# Designing a minibinder against a glycerol-3-phosphate responsive antiterminator

The target is a glycerol-3-phosphate responsive antiterminator from Pseudomonadota, possibly just one domain of the protein. Its binding site combines exposed strand edges with neighboring helices and the C-terminal tail.

Target sequence: MITLLAKADKYVIVNIDSCNGLSQDKGGIDYIAETGAMGLLSTRLQTVQRAKKSGLVTMQKIFVTDRSTWLRSLHALEQSEPDYVQLMPAPMLAMLPQADRQRLPPIVASGFVSNEAQIRAALASGATAVSSSDSALWNLPLSSQ

Starting binder: MYYVKLRRGDGYVEFRPDSVIFVPDGDRWRPLLEASNPRIVPDPDYDLEKMPPAVRAVVEAIQ

In silico complex, binder last:
Amino acid sequence: MITLLAKADKYVIVNIDSCNGLSQDKGGIDYIAETGAMGLLSTRLQTVQRAKKSGLVTMQKIFVTDRSTWLRSLHALEQSEPDYVQLMPAPMLAMLPQADRQRLPPIVASGFVSNEAQIRAALASGATAVSSSDSALWNLPLSSQ
Amino acid sequence: MYYVKLRRGDGYVEFRPDSVIFVPDGDRWRPLLEASNPRIVPDPDYDLEKMPPAVRAVVEAIQ
Repeated sequence: MITLLAKADKYVIVNIDSCNGLSQDKGGIDYIAETGAMGLLSTRLQTVQRAKKSGLVTMQKIFVTDRSTWLRSLHALEQSEPDYVQLMPAPMLAMLPQADRQRLPPIVASGFVSNEAQIRAALASGATAVSSSDSALWNLPLSSQ
Repeated sequence: MYYVKLRRGDGYVEFRPDSVIFVPDGDRWRPLLEASNPRIVPDPDYDLEKMPPAVRAVVEAIQ
């Protein structure tokens, strides 16, 4: 688990859903693999399945908005079997029953994370890591590489 | 504004960091980048000193 996220020579996960003009077929996924990126992030079941065949670390993004959406997401993850799940929004992680959380792959919590206390709260709720787009957080004390 | 560059063939693939993934490491953090919009560029010209520390740490580790 930690080894996959902390591979010394690969540090980038590409969100293929945000790559304008890049098809999510084998060709597009192979292009990302050839860049040396560690892995790939997508909401799409089939894209995750294709990425596994290309040797990328796979992360599937899911949104937790209500119980029926949550149950459908669990079913989808059983089919795609990603290496990690990115769960958005991060505060919802604390609201999931522990039995449901235990059915997930290792969790990267994302969304509504703007300070270190929120990072630590998500970790305390069972996340393995936390993603934030708030550049103010990108100054936190870092480990030696 | 900054981009991360990875070598691909005879050139570089440049992409924009959208998020940092913070992996706990004792009392510190190990960063990974979540990025998008790769493009091929002929010249790897960017200013490391203007990057946030988490982004710079990853760029330096890749180089």

The binder has 63 residues, with three strands and a helix. Its second strand pairs with target Val130 and Ser132, and its third with target Tyr11, Ile13 and Asn15. Each trial makes one mutation in the current lead, meaning the best design so far. All structures and effects on binding here come from computation, with no experiment behind them.

## The binder's sheet and an adjoining loop

The first trial, V20W, is predicted to diminish binding. In the binder's second strand, Val20 makes a backbone hydrogen bond to target Ser132 and rests against Trp138. Tryptophan keeps both interactions, but the pose shifts and binder Phe22 loses touch with Trp138. The large ring probably fits only if its surroundings move.

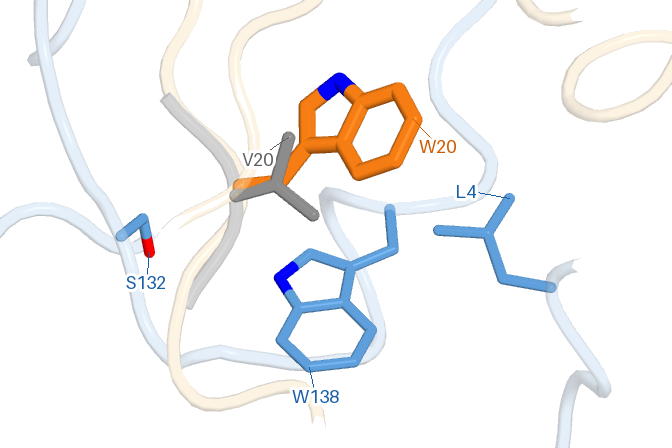
V20W beside target Leu4, Ser132 and Trp138, with the old side chain gray, the new one orange and target residues blue. Throughout, dashed lines are the polar contacts of just the one model drawn; the discussion ignores those that don't recur across predictions.

R8F comes out ahead in the prediction and becomes the current lead. Arg8, in a binder loop, lies against target Tyr31, Glu34 and Thr35 and forms a salt bridge with Glu34. Phenylalanine gives up that bridge and settles on Thr35 and Gly36, while binder Pro38 gains a backbone hydrogen bond to Tyr31. Exposed salt bridges are often worth little, and a flat ring may cover this helix end better.

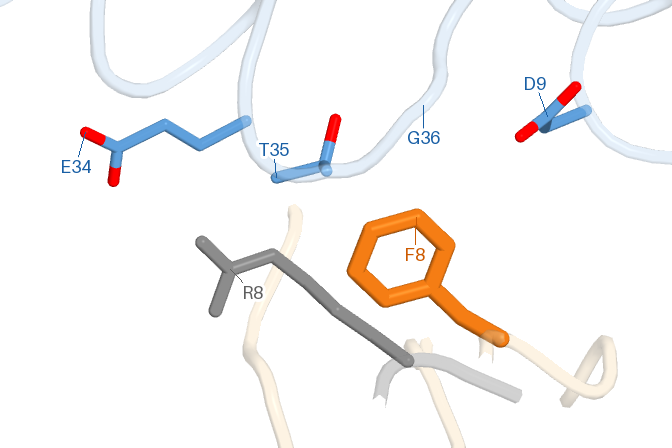
R8F near target Glu34, Thr35 and Gly36, with the old binder superimposed on the new pose.

With A35W, predicted binding is sharply reduced. Binder Ala35, in the third strand, pairs through its backbone with target Ile13 and Asn15. Tryptophan preserves the pairing and reaches Val12, but binder Phe8 comes away from Thr35 and Gly36, and Phe15 from Val12. The ring seems to gain its contact by displacing its neighbors.

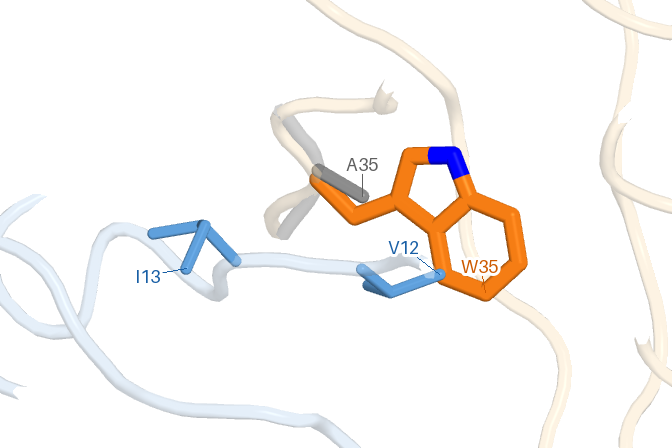
A35W with target Val12 and Ile13.

## Nonpolar patches along the second and third strands

W29H falls far behind in the prediction. Binder Trp29, in the third strand, nestles among target Ile119, Arg120, Leu123, Leu140 and Pro141 and hydrogen-bonds to Glu116. The histidine variant yields no reliable pose, so its contacts cannot be read. A smaller, more polar ring presumably cannot fill this largely greasy pocket between a helix and the tail.

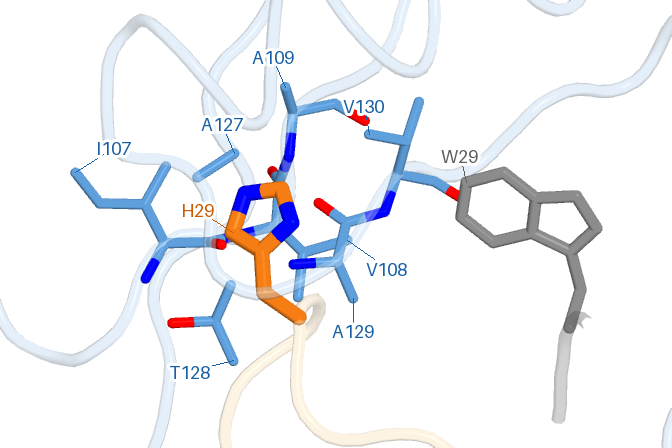
W29H superimposed on the earlier design's pose, with target Ile107, Val108, Ala109 and Ala127 through Val130.

P17V is predicted to boost binding, and the lead now carries R8F/P17V. Pro17, in the binder's second strand, only grazes target Trp138, whereas valine sits against the ring. Binder Tyr2 also gains contact with Trp138, and Val4 and Leu6 with target Val12, though a few other contacts lapse. Valine suits a strand better than proline does, so both backbone preference and closer packing may contribute.

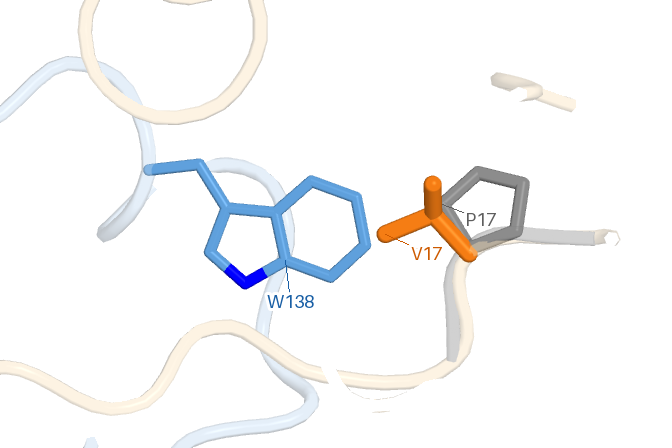
P17V next to target Trp138.

Predicted binding drops steeply with L32P. Leu32, in the binder's third strand, fills a hydrophobic patch made by target Leu5, Tyr11 and Met38. Proline hardly reaches the first two and misses Met38, and binder Ile62 loses Tyr11 as well. Besides leaving the patch bare, proline may distort the strand just where Leu33 pairs with the target.

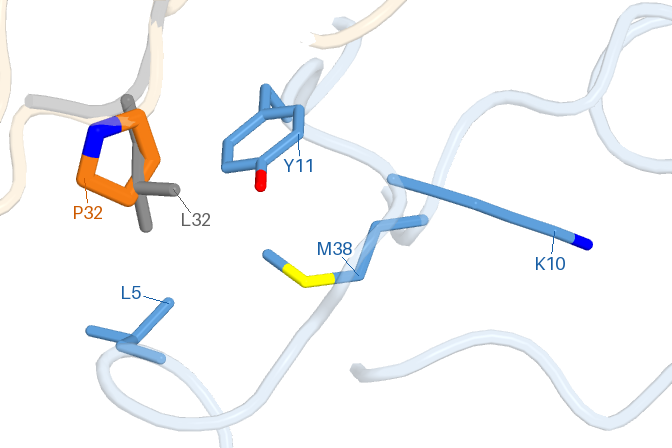
L32P among target Leu5, Lys10, Tyr11 and Met38.

## The target's N-terminal helix and the strand at Ser132

R30K leaves predicted binding essentially unchanged, so the lead keeps arginine. Binder Arg30, in the third strand, leans on target Ala6. Lysine does too, and adds contact with Tyr11 and hydrogen bonds to the backbone of Leu5, Ala6, Ala8 and Lys10. These bonds may merely replace ones the same groups would make with water.

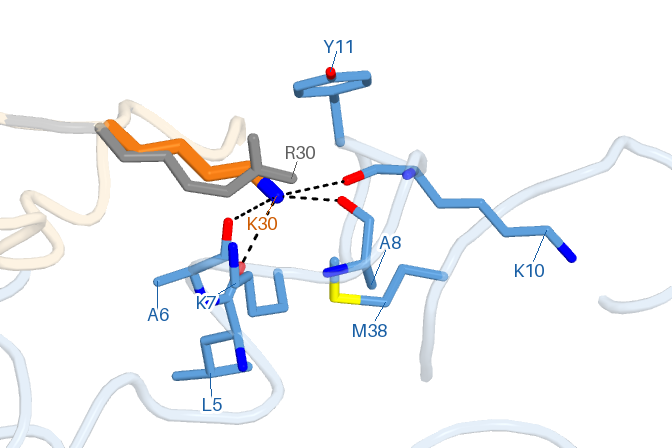
R30K with target Leu5 through Ala8, Lys10, Tyr11 and Met38.

V23L also comes out about level in the prediction and is not kept. Val23, in the binder's second strand, just brushes target Leu5 and Ala129. The longer leucine makes fuller contact with both and reaches Ala6. There seems to be room here, but filling it brings no clear reward.

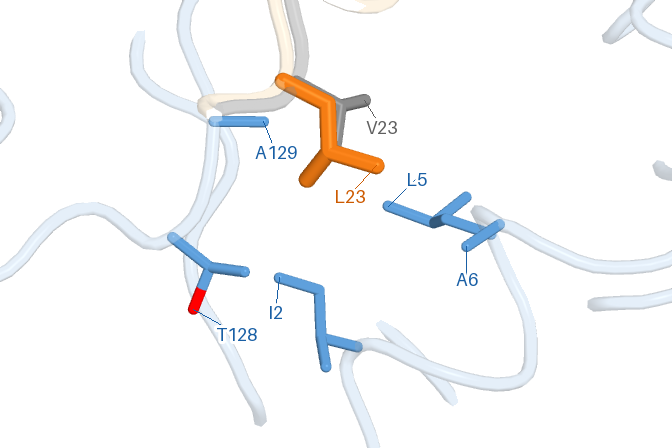
V23L near target Ile2, Leu5, Ala6, Thr128 and Ala129.

V20Y is predicted to diminish binding greatly. Like valine, tyrosine keeps the backbone bond to target Ser132 and the contact with Trp138. The changes lie elsewhere, including binder Trp29 losing target Leu140 and Leu6 losing Val12. As with tryptophan, an aromatic ring here may unsettle the wider interface.

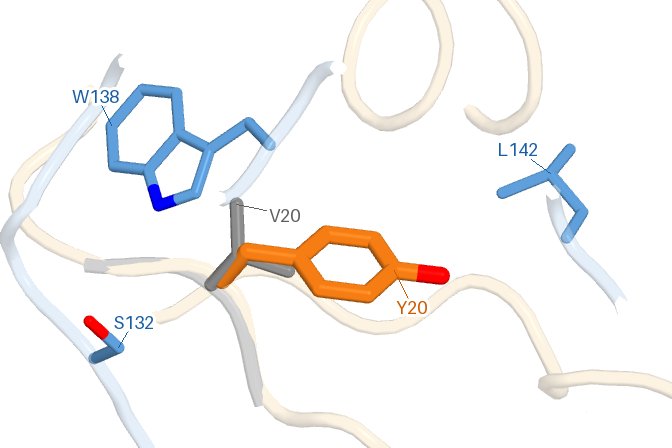
V20Y with target Ser132, Trp138 and Leu142.

Even the conservative V20I comes out behind in the prediction. Isoleucine retains valine's interactions with target Ser132 and Trp138, but Ala54 in the binder's helix loses both its contact and its backbone hydrogen bond with Trp138. All three replacements are larger than valine, which suggests that the space is already full.

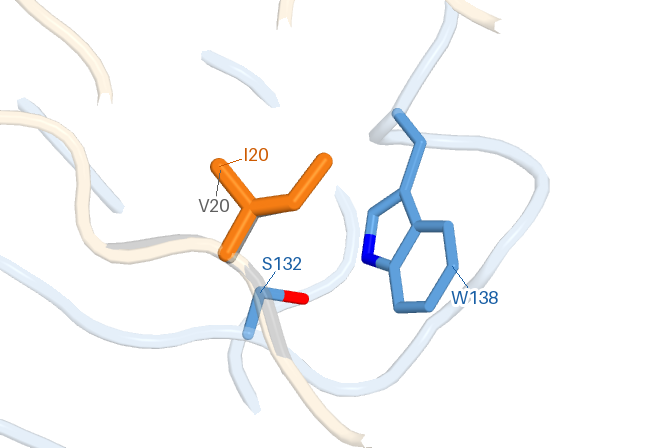
V20I beside target Ser132 and Trp138.

For R30Q, the prediction shows no real change in binding, and the mutation is dropped. Glutamine touches target Leu5 where the binder's arginine touches Ala6. A positive charge appears to be dispensable here.

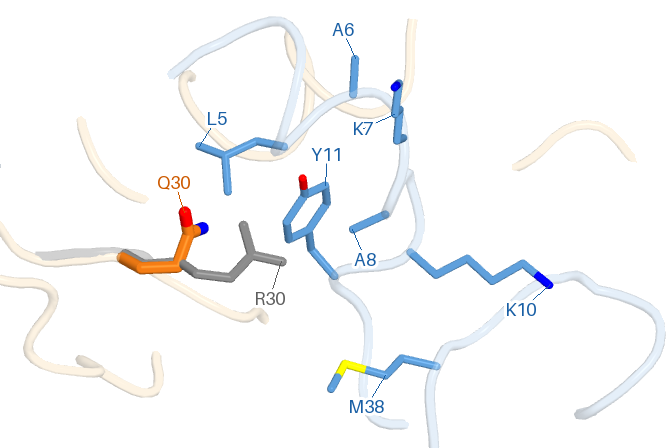
R30Q with target Leu5 through Ala8, Lys10, Tyr11 and Met38.

## Around target Trp138 and the strand from Val12 to Cys19

V17I has little effect on predicted binding, so valine stays. Both binder side chains lie against target Trp138, and both are beta-branched residues that favor strands. Position 17 evidently accepts the extra carbon that position 20 does not, although it gains nothing from it.

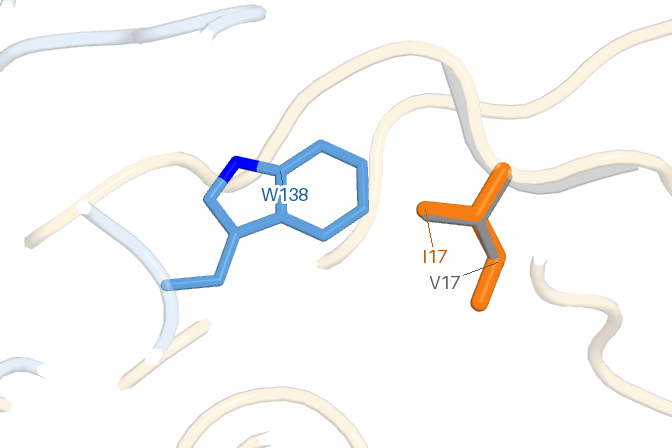
V17I next to target Trp138.

Predicted binding is reduced by P52L. Pro52, in the loop leading into the binder's helix, contacts target Trp138 and Asn139 in the current lead. Leucine keeps only Trp138, and farther away binder Val4 and Leu6 lose target Val12. Proline's rigid ring may help hold the start of the helix against the target.

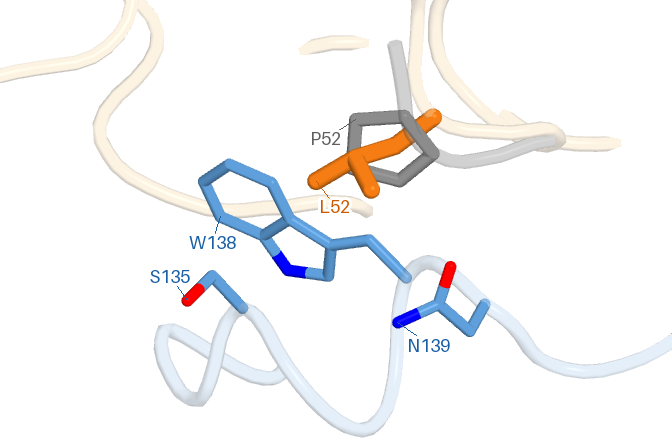
P52L near target Ser135, Trp138 and Asn139.

A35V ends up roughly even with the lead in the prediction and is not carried forward. Valine keeps alanine's backbone bonds to target Ile13 and Asn15 and adds contact with Val12 and Val14. Meanwhile binder Val4 and Leu6 lose Val12, so the changes may cancel. Taken with A35W, this suggests room for a small side chain but not a bulky one.

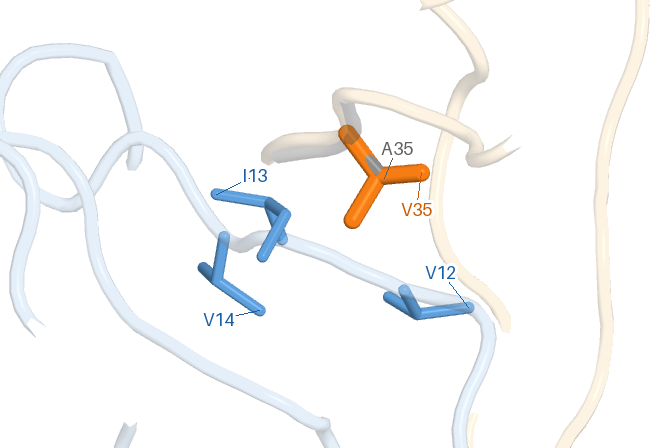
A35V with target Val12, Ile13 and Val14.

R30M leaves predicted binding about where it was, and arginine again stays. Methionine loses the contact with target Ala6 and finds no lasting partner. Since lysine, glutamine and methionine perform alike despite very different contacts, this binder side chain probably contributes little.

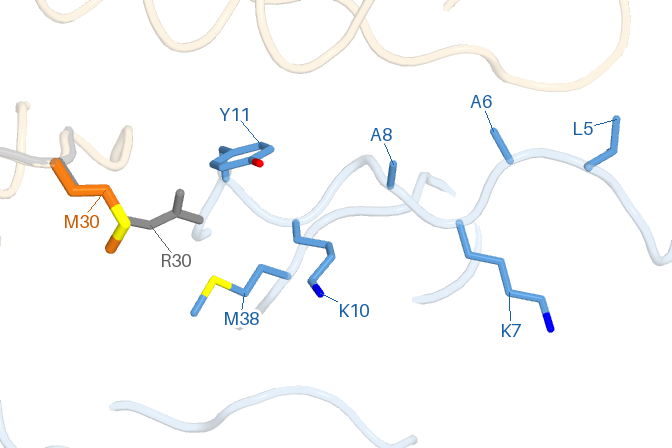
R30M with target Leu5 through Ala8, Lys10, Tyr11 and Met38.

P38A is predicted to diminish binding. Pro38, in the loop after the binder's third strand, rests on target Cys19 and Tyr31, both of which alanine only skims. The neighboring binder Asn37 also loses its hydrogen bond to the backbone of target Asn20. Proline likely supplies both nonpolar surface and a loop shape that positions Asn37.

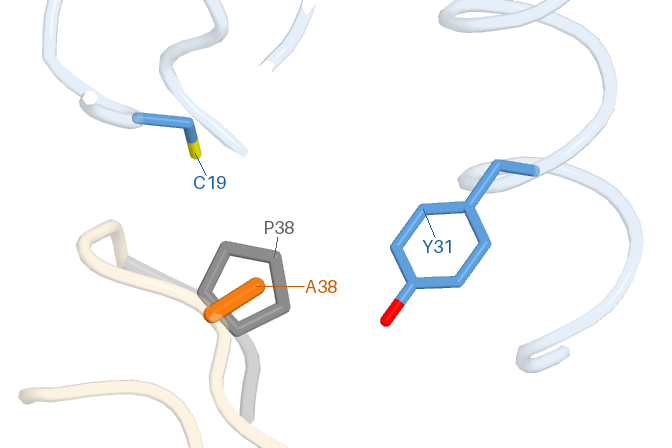
P38A between target Cys19 and Tyr31.

## The outer surface and the target's tail

With E14R, predicted binding is improved, and the mutation joins the lead. Neither glutamate nor arginine at this position in the binder's second strand makes a persistent contact with the target. The only change noted is that binder Arg28 loses target Ser143, so the contacts do not explain the gain. Longer-range electrostatics or an effect on the binder's own sheet is possible.

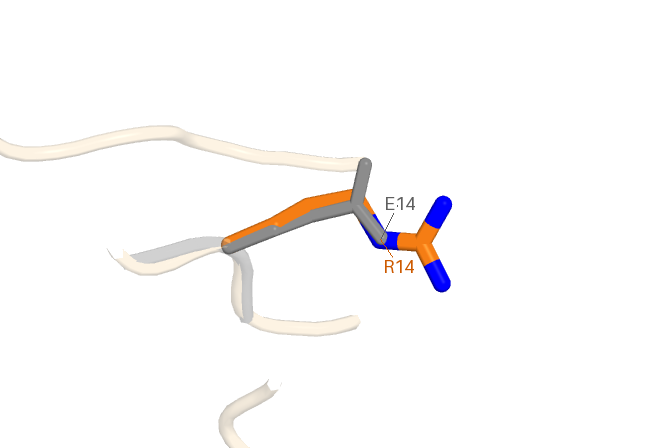
E14R, with no target residue close enough to be drawn.

D27H makes no appreciable difference to predicted binding and is not kept. Asp27, in the loop between the binder's second and third strands, forms backbone hydrogen bonds with target Ser144 and Gln145. Histidine makes only glancing contact with the stretch from Leu142 to Gln145. Chain ends are often mobile, which may be why these bonds count for little.

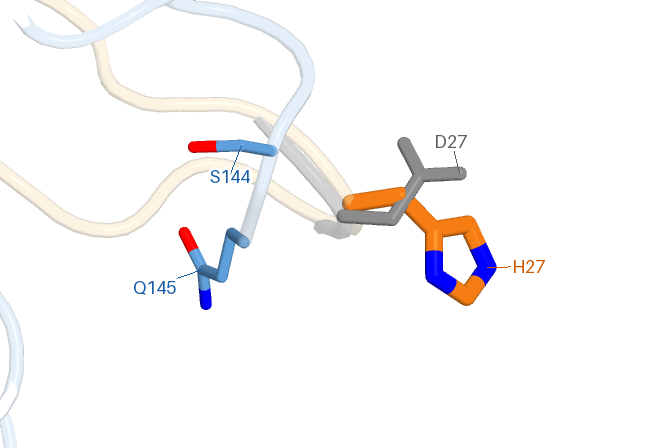
D27H beside target Ser144 and Gln145.

## What this target wants from a binder

The best design is R8F/E14R/P17V. It comes out far ahead of the starting binder in the prediction, and its interface is modelled with confidence.

Final binder: MYYVKLRFGDGYVRFRVDSVIFVPDGDRWRPLLEASNPRIVPDPDYDLEKMPPAVRAVVEAIQ

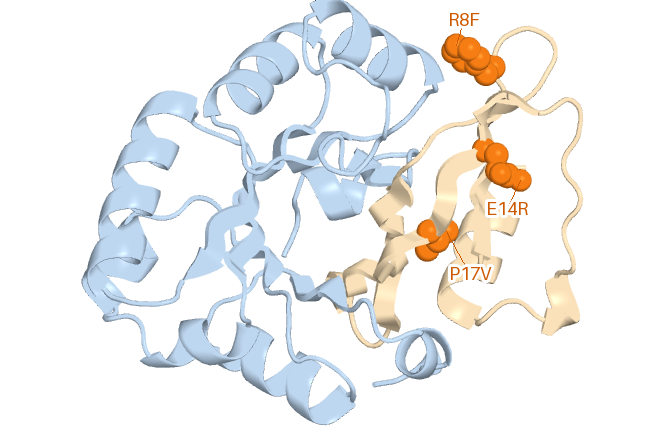
The whole final complex, with the target pale blue, the binder pale orange and the side chains that differ from the start as orange spheres.

The predictions favor a binder that pairs its strands with the target's strand edges and covers the nonpolar patches beside them. Binder Trp29 supplies a large aromatic ring for the pocket around target Ile119, Leu123 and Leu140, and Leu32 supplies an aliphatic side chain for Leu5, Tyr11 and Met38. Histidine and proline, respectively, are very costly substitutes in the models.

Around target Trp138, the favored binder residues are valine at 20, valine or isoleucine at 17, and proline at 52. Near target Thr35, phenylalanine at binder position 8 is preferred to a salt-bridging arginine, and proline at 38 suits Cys19 and Tyr31. Arginine is favored over glutamate at binder position 14, for reasons that remain unclear.

The predictions argue against enlarging binder position 20 or putting a bulky ring at 35, where alanine or valine will do. Binder positions 23, 27 and 30 tolerate the replacements tried, and additional contacts at 23 and 30 bring no predicted gain in binding.